# A helical minibinder against an Acidobacteriota ester cyclase

This site on an ester cyclase from an Acidobacteriota bacterium asks a binder to grip a largely helical surface of mixed chemistry. Small alanines and larger hydrophobic residues lie among charged and polar groups, which are costly to bury without a partner.

Target sequence: MTRELIIQGLAEHQAGFLARSPEALTATHAPNGTFESPAHGLVTGRPAILEVYQYWYKAFPDFSLHWGSAVIEAPRAAVFWKFEGTTTGPFFGEVRPGTPIRMSGAAEYTFGDEGILSVRHIFDFSAVLVSAGVLKIKPA

Starting binder, 68 residues: SEAARRSLQAAEDELEEFEASGSDDEEKLVEIILKIALYKMAIKYLEEEEAQGGNFPKANAVKAKVNN

Every structure here is computed, and every outcome reflects a predicted interface rather than a measured affinity. Each mutant is compared with the working design, the best one so far. Residues belong to the binder unless marked as the target's.

## Around target R3, E4 and I7

The first mutant changes E to Q at position 26, E to N at position 27 and L to F at position 29, all in helix 2. E26 forms a salt bridge with target R3 and, like L29, lies against target I7, while E27 has no consistent partner. The predicted effect is negative. The mutant cannot be placed reliably on the target. Losing the salt bridge or crowding position 29 could be responsible, but the changes cannot be separated.

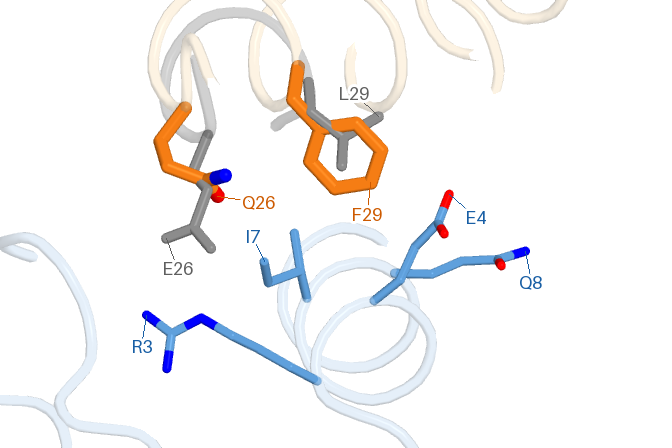
E to Q at position 26 and L to F at position 29, overlaid on the earlier pose, with old side chains gray, new ones orange and target R3, E4, I7 and Q8 blue. Each close-up shows one of several predicted models, with close polar atoms joined by dashes; the discussion ignores those that don't recur across predictions.

In helix 1, changing E to R at position 19 replaces an acid that sits close to another, target E4. This is expected to enhance affinity, and R19 is kept. It forms a salt bridge with target E4, while M41 loses contact with target A24. Relief of charge repulsion is a likely reason for the gain.

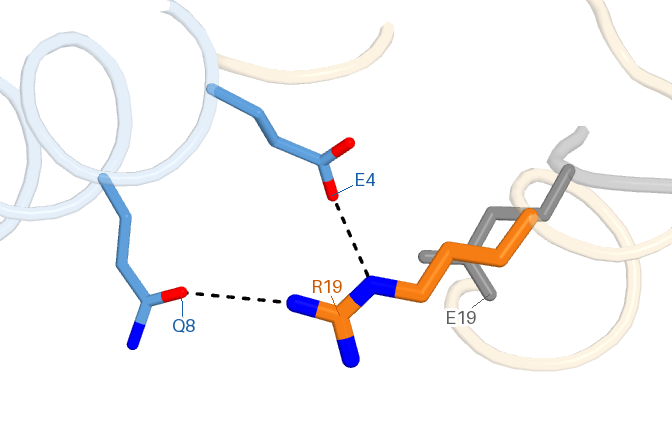
E to R at position 19, with target E4 and Q8.

The next change is I to L at position 33, where the helix 2 isoleucine touches target Q8 and A11. Its predicted effect is positive, so L33 joins the working design. Leucine meets target I7 and Q8, and M41 regains target A24. A side chain that does not branch next to the backbone may sit better in this helix.

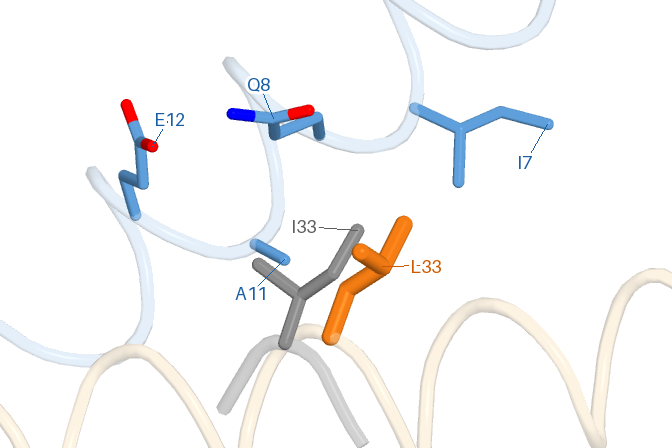
I to L at position 33, with target I7, Q8, A11 and E12.

## From target A11 to R20

Changing A to Q at position 37 alters a helix 2 residue whose methyl group rests against target E12. Affinity is expected to be sharply reduced, and alanine stays. No dependable bound arrangement emerges, possibly because the helices approach too closely to admit glutamine.

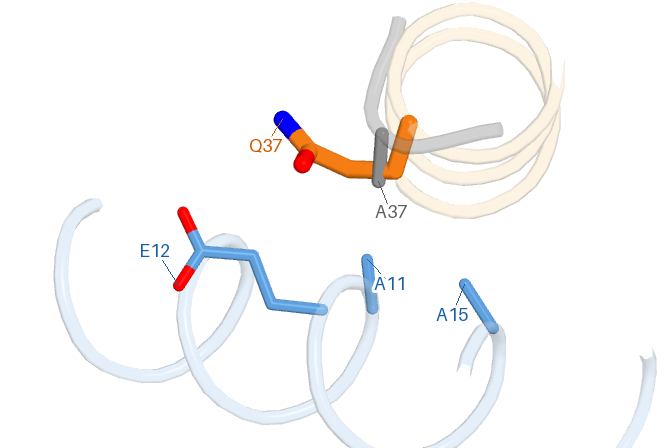
A to Q at position 37, with target A11, E12 and A15.

Next door, L to G at position 38 replaces a side chain that covers target A15 and L18. The predicted effect is strongly negative. Glycine only grazes target A15, and M41 loses target A19. The change probably costs both hydrophobic burial and helix stability.

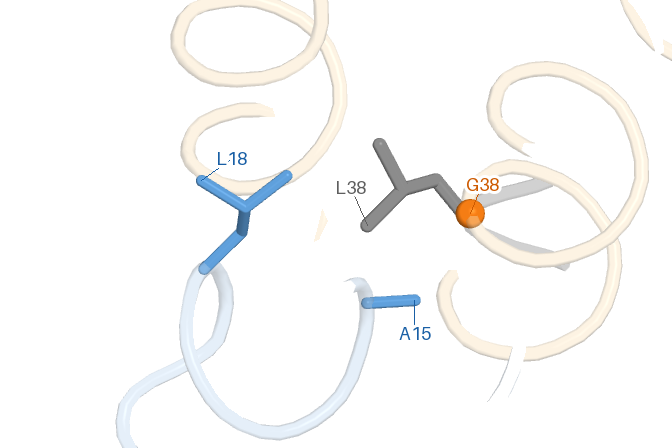
L to G at position 38, with target A15 and L18.

One mutant combines E to R at position 26, A to G at position 37 and K to T at position 65. E26 pairs with target R3 and touches target I7, A37 meets target E12, and K65 in helix 3 lies against target L18, near target R20. Together the changes are expected to reduce affinity greatly, and none is kept. The binding geometry is uncertain. Arginine may repel target R3 and glycine may loosen the helix, but neither effect is isolated.

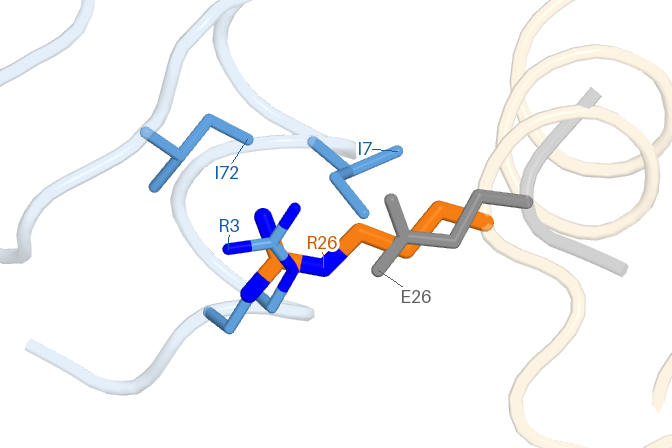
E to R at position 26, overlaid on the earlier pose, with target R3, I7 and I72.

A single change, K to I at position 65, replaces that same lysine beside target L18 and R20. Here the predicted effect is positive, and I65 is carried forward. Isoleucine contacts target L18 and A19, although L38 gives up target L18. It probably helps by offering a nonpolar surface without a positive charge near target R20.

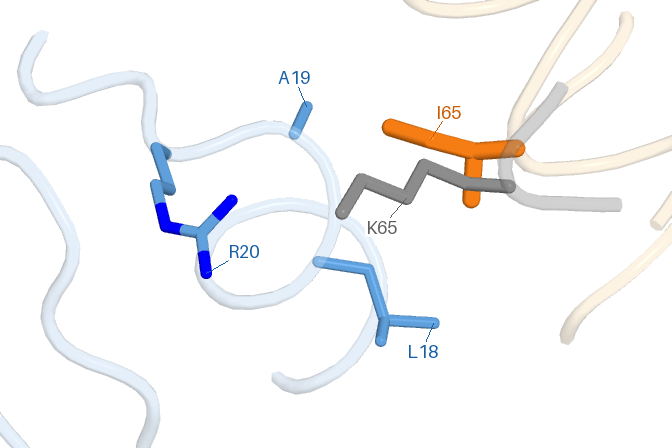
K to I at position 65, with target L18, A19 and R20.

Also in helix 3, K to L at position 63 replaces a lysine with no persistent target contact. The change is expected to enhance affinity and is retained. Leucine finds no partner either, and I65 loses target A19, so the contacts do not explain the gain.

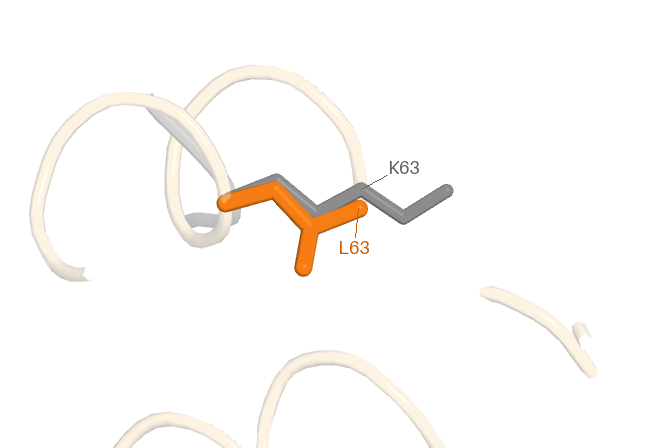
K to L at position 63, with no target residue near enough to draw.

Back in helix 2, A to M at position 37 again replaces the alanine facing target E12. A large negative effect is predicted. Methionine still touches target E12, and L38 recovers target L18, so the contacts show no obvious fault. Taken with the glutamine mutant, the result suggests there is little room for a long side chain, polar or not.

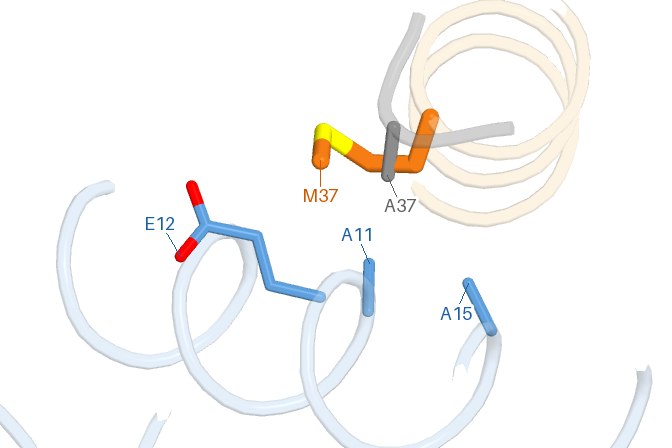
A to M at position 37, with target A11, E12 and A15.

Changing L to P at position 34 affects a leucine that spans target A11, Q14, A15 and L18. This is expected to reduce affinity substantially. Proline touches target I7 instead, and Y45 loses its hydrogen bond to target S21. Lacking a backbone amide hydrogen, proline probably distorts helix 2 and shifts the binder.

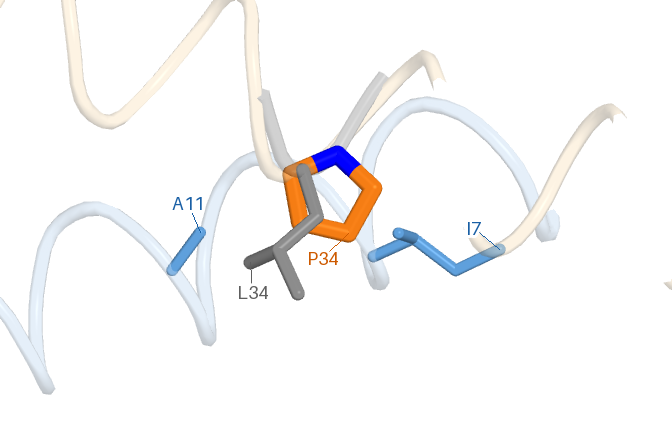
L to P at position 34, with the old binder overlaid on the new pose beside target I7 and A11.

Another mutant changes L to I at position 34, starting from the same broad leucine contact. The predicted effect is about neutral, and L34 stays. Isoleucine reaches only target A11, and E26 no longer nestles against target R3. Compared with proline, this suggests that an intact helix matters more here than leucine's full reach.

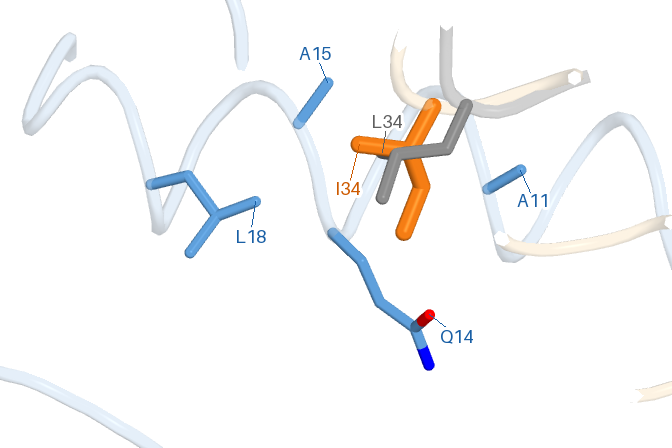
L to I at position 34, with target A11, Q14, A15 and L18.

## Around target A19, S21 and A24

In helix 3, V to Y at position 62 replaces a valine that just brushes target A19. The expected result is a steep reduction in affinity. Tyrosine and I65 both settle against target A19, but M41 loses that contact and Y45 loses its hydrogen bond to target S21. The ring may wedge helix 2 away from the target.

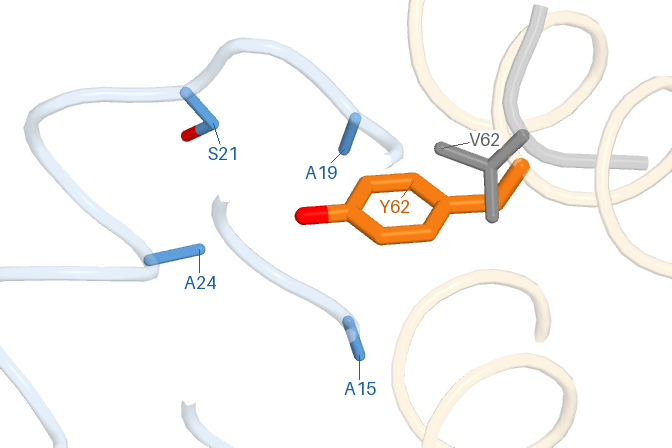
V to Y at position 62, with target A15, A19, S21 and A24.

The change of K to R at position 44 involves a helix 2 lysine with no regular target partner. Predicted affinity is essentially unchanged, and K44 remains. Arginine has the same charge and likewise makes no lasting contact, which probably accounts for the result.

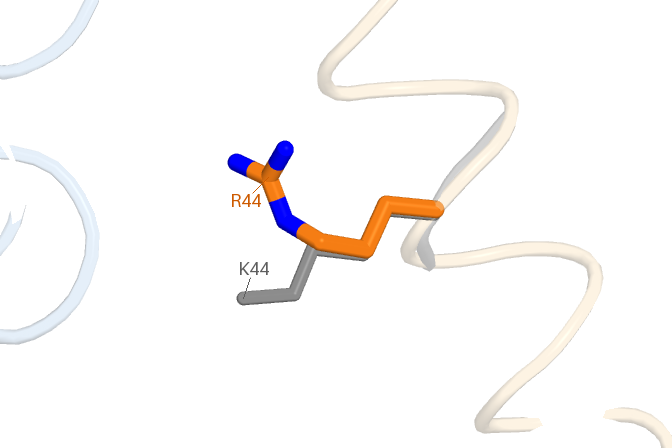
K to R at position 44, with no target residue close enough to show.

A combined mutant changes M to I at position 41, E to A at position 50 and I to V at position 65. M41 covers target A15, A19 and A24, E50 has no stable contact, and I65 touches target L18. The predicted effect is positive, and all three enter the working design. I41 covers the same alanines, A50 remains unpartnered, and V65 only skims target L18. L38 regains target L18, while Y45 rests against target S21 and adds a hydrogen bond to target E23. Helix 2 may be seated better, though no single change can take the credit.

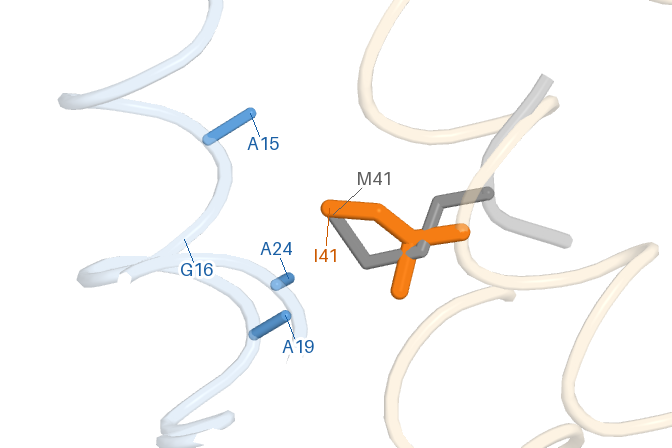
M to I at position 41, with target A15, G16, A19 and A24.

## Beside target E4 and Q8

Changing R to Y at position 19 replaces the arginine that forms a salt bridge with target E4. Little effect on affinity is expected, and R19 is retained. Tyrosine makes only glancing contact with target E4, and L29 loses its own contact with that residue. Since a neutral ring does about as well, the earlier gain probably owes more to removing glutamate than to forming a salt bridge.

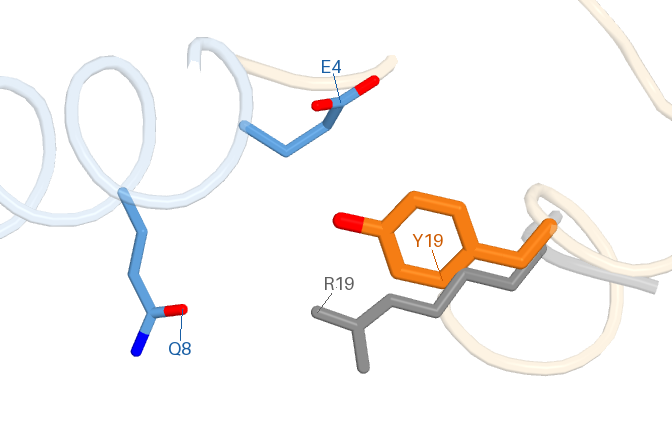
R to Y at position 19, with target E4 and Q8.

With L to Y at position 33, the residue replaced lies against target I7 and Q8. The predicted effect is roughly neutral, so L33 stays. Tyrosine touches target E4 and Q8 and hydrogen bonds to the former, but the contact with target I7 disappears and L34 loses target A11. These gains and losses may cancel.

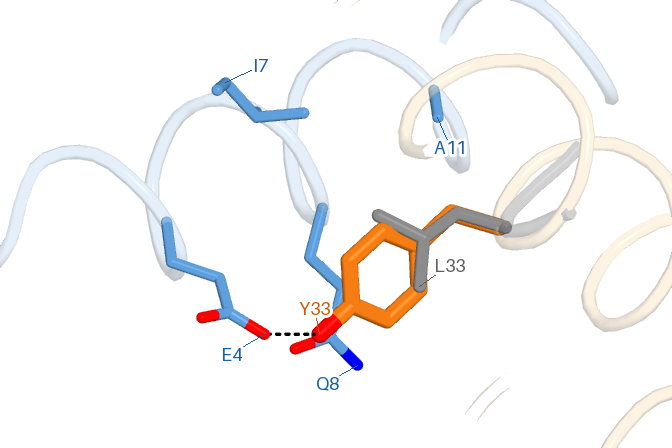
L to Y at position 33, with target E4, I7, Q8 and A11.

## The whole interface

The best design differs from the start by carrying R19, L33, I41, A50, L63 and V65. Its interface is modelled with confidence, and the changes together are expected to enhance affinity greatly.

Final sequence: SEAARRSLQAAEDELEEFRASGSDDEEKLVEILLKIALYKIAIKYLEEEAAQGGNFPKANAVLAVVNN

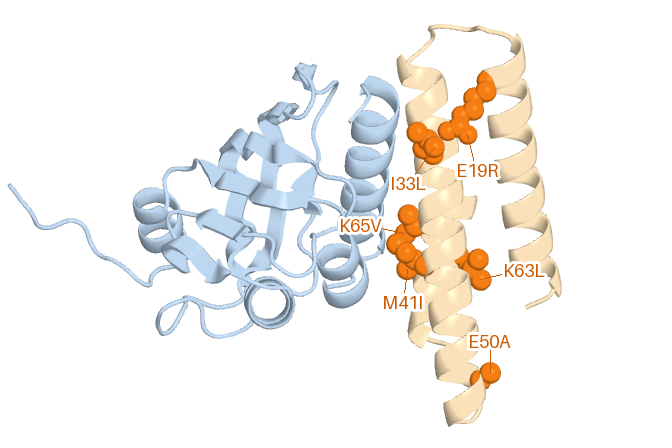
The final complex, with the target pale blue, the binder pale orange and side chains that differ from the start as orange spheres.

The predictions favor an unbroken helix 2 that lays hydrophobic side chains along the target. L29 and L33 meet target I7, L34 and L38 share target A15 and L18, and I41 covers target A15, A19 and A24. Polar contacts flank this strip, with E26 pairing with target R3 and Y45 hydrogen bonding to target S21 and E23.

They also favor alanine at position 37, valine over tyrosine at position 62, arginine or tyrosine at position 19, and a nonpolar residue at position 65. Tyrosine at position 33 and isoleucine at position 34 appear tolerated. Predicted affinity is best served by avoiding like charges near target E4 and R20, long side chains at position 37, proline at position 34 and glycine at position 38.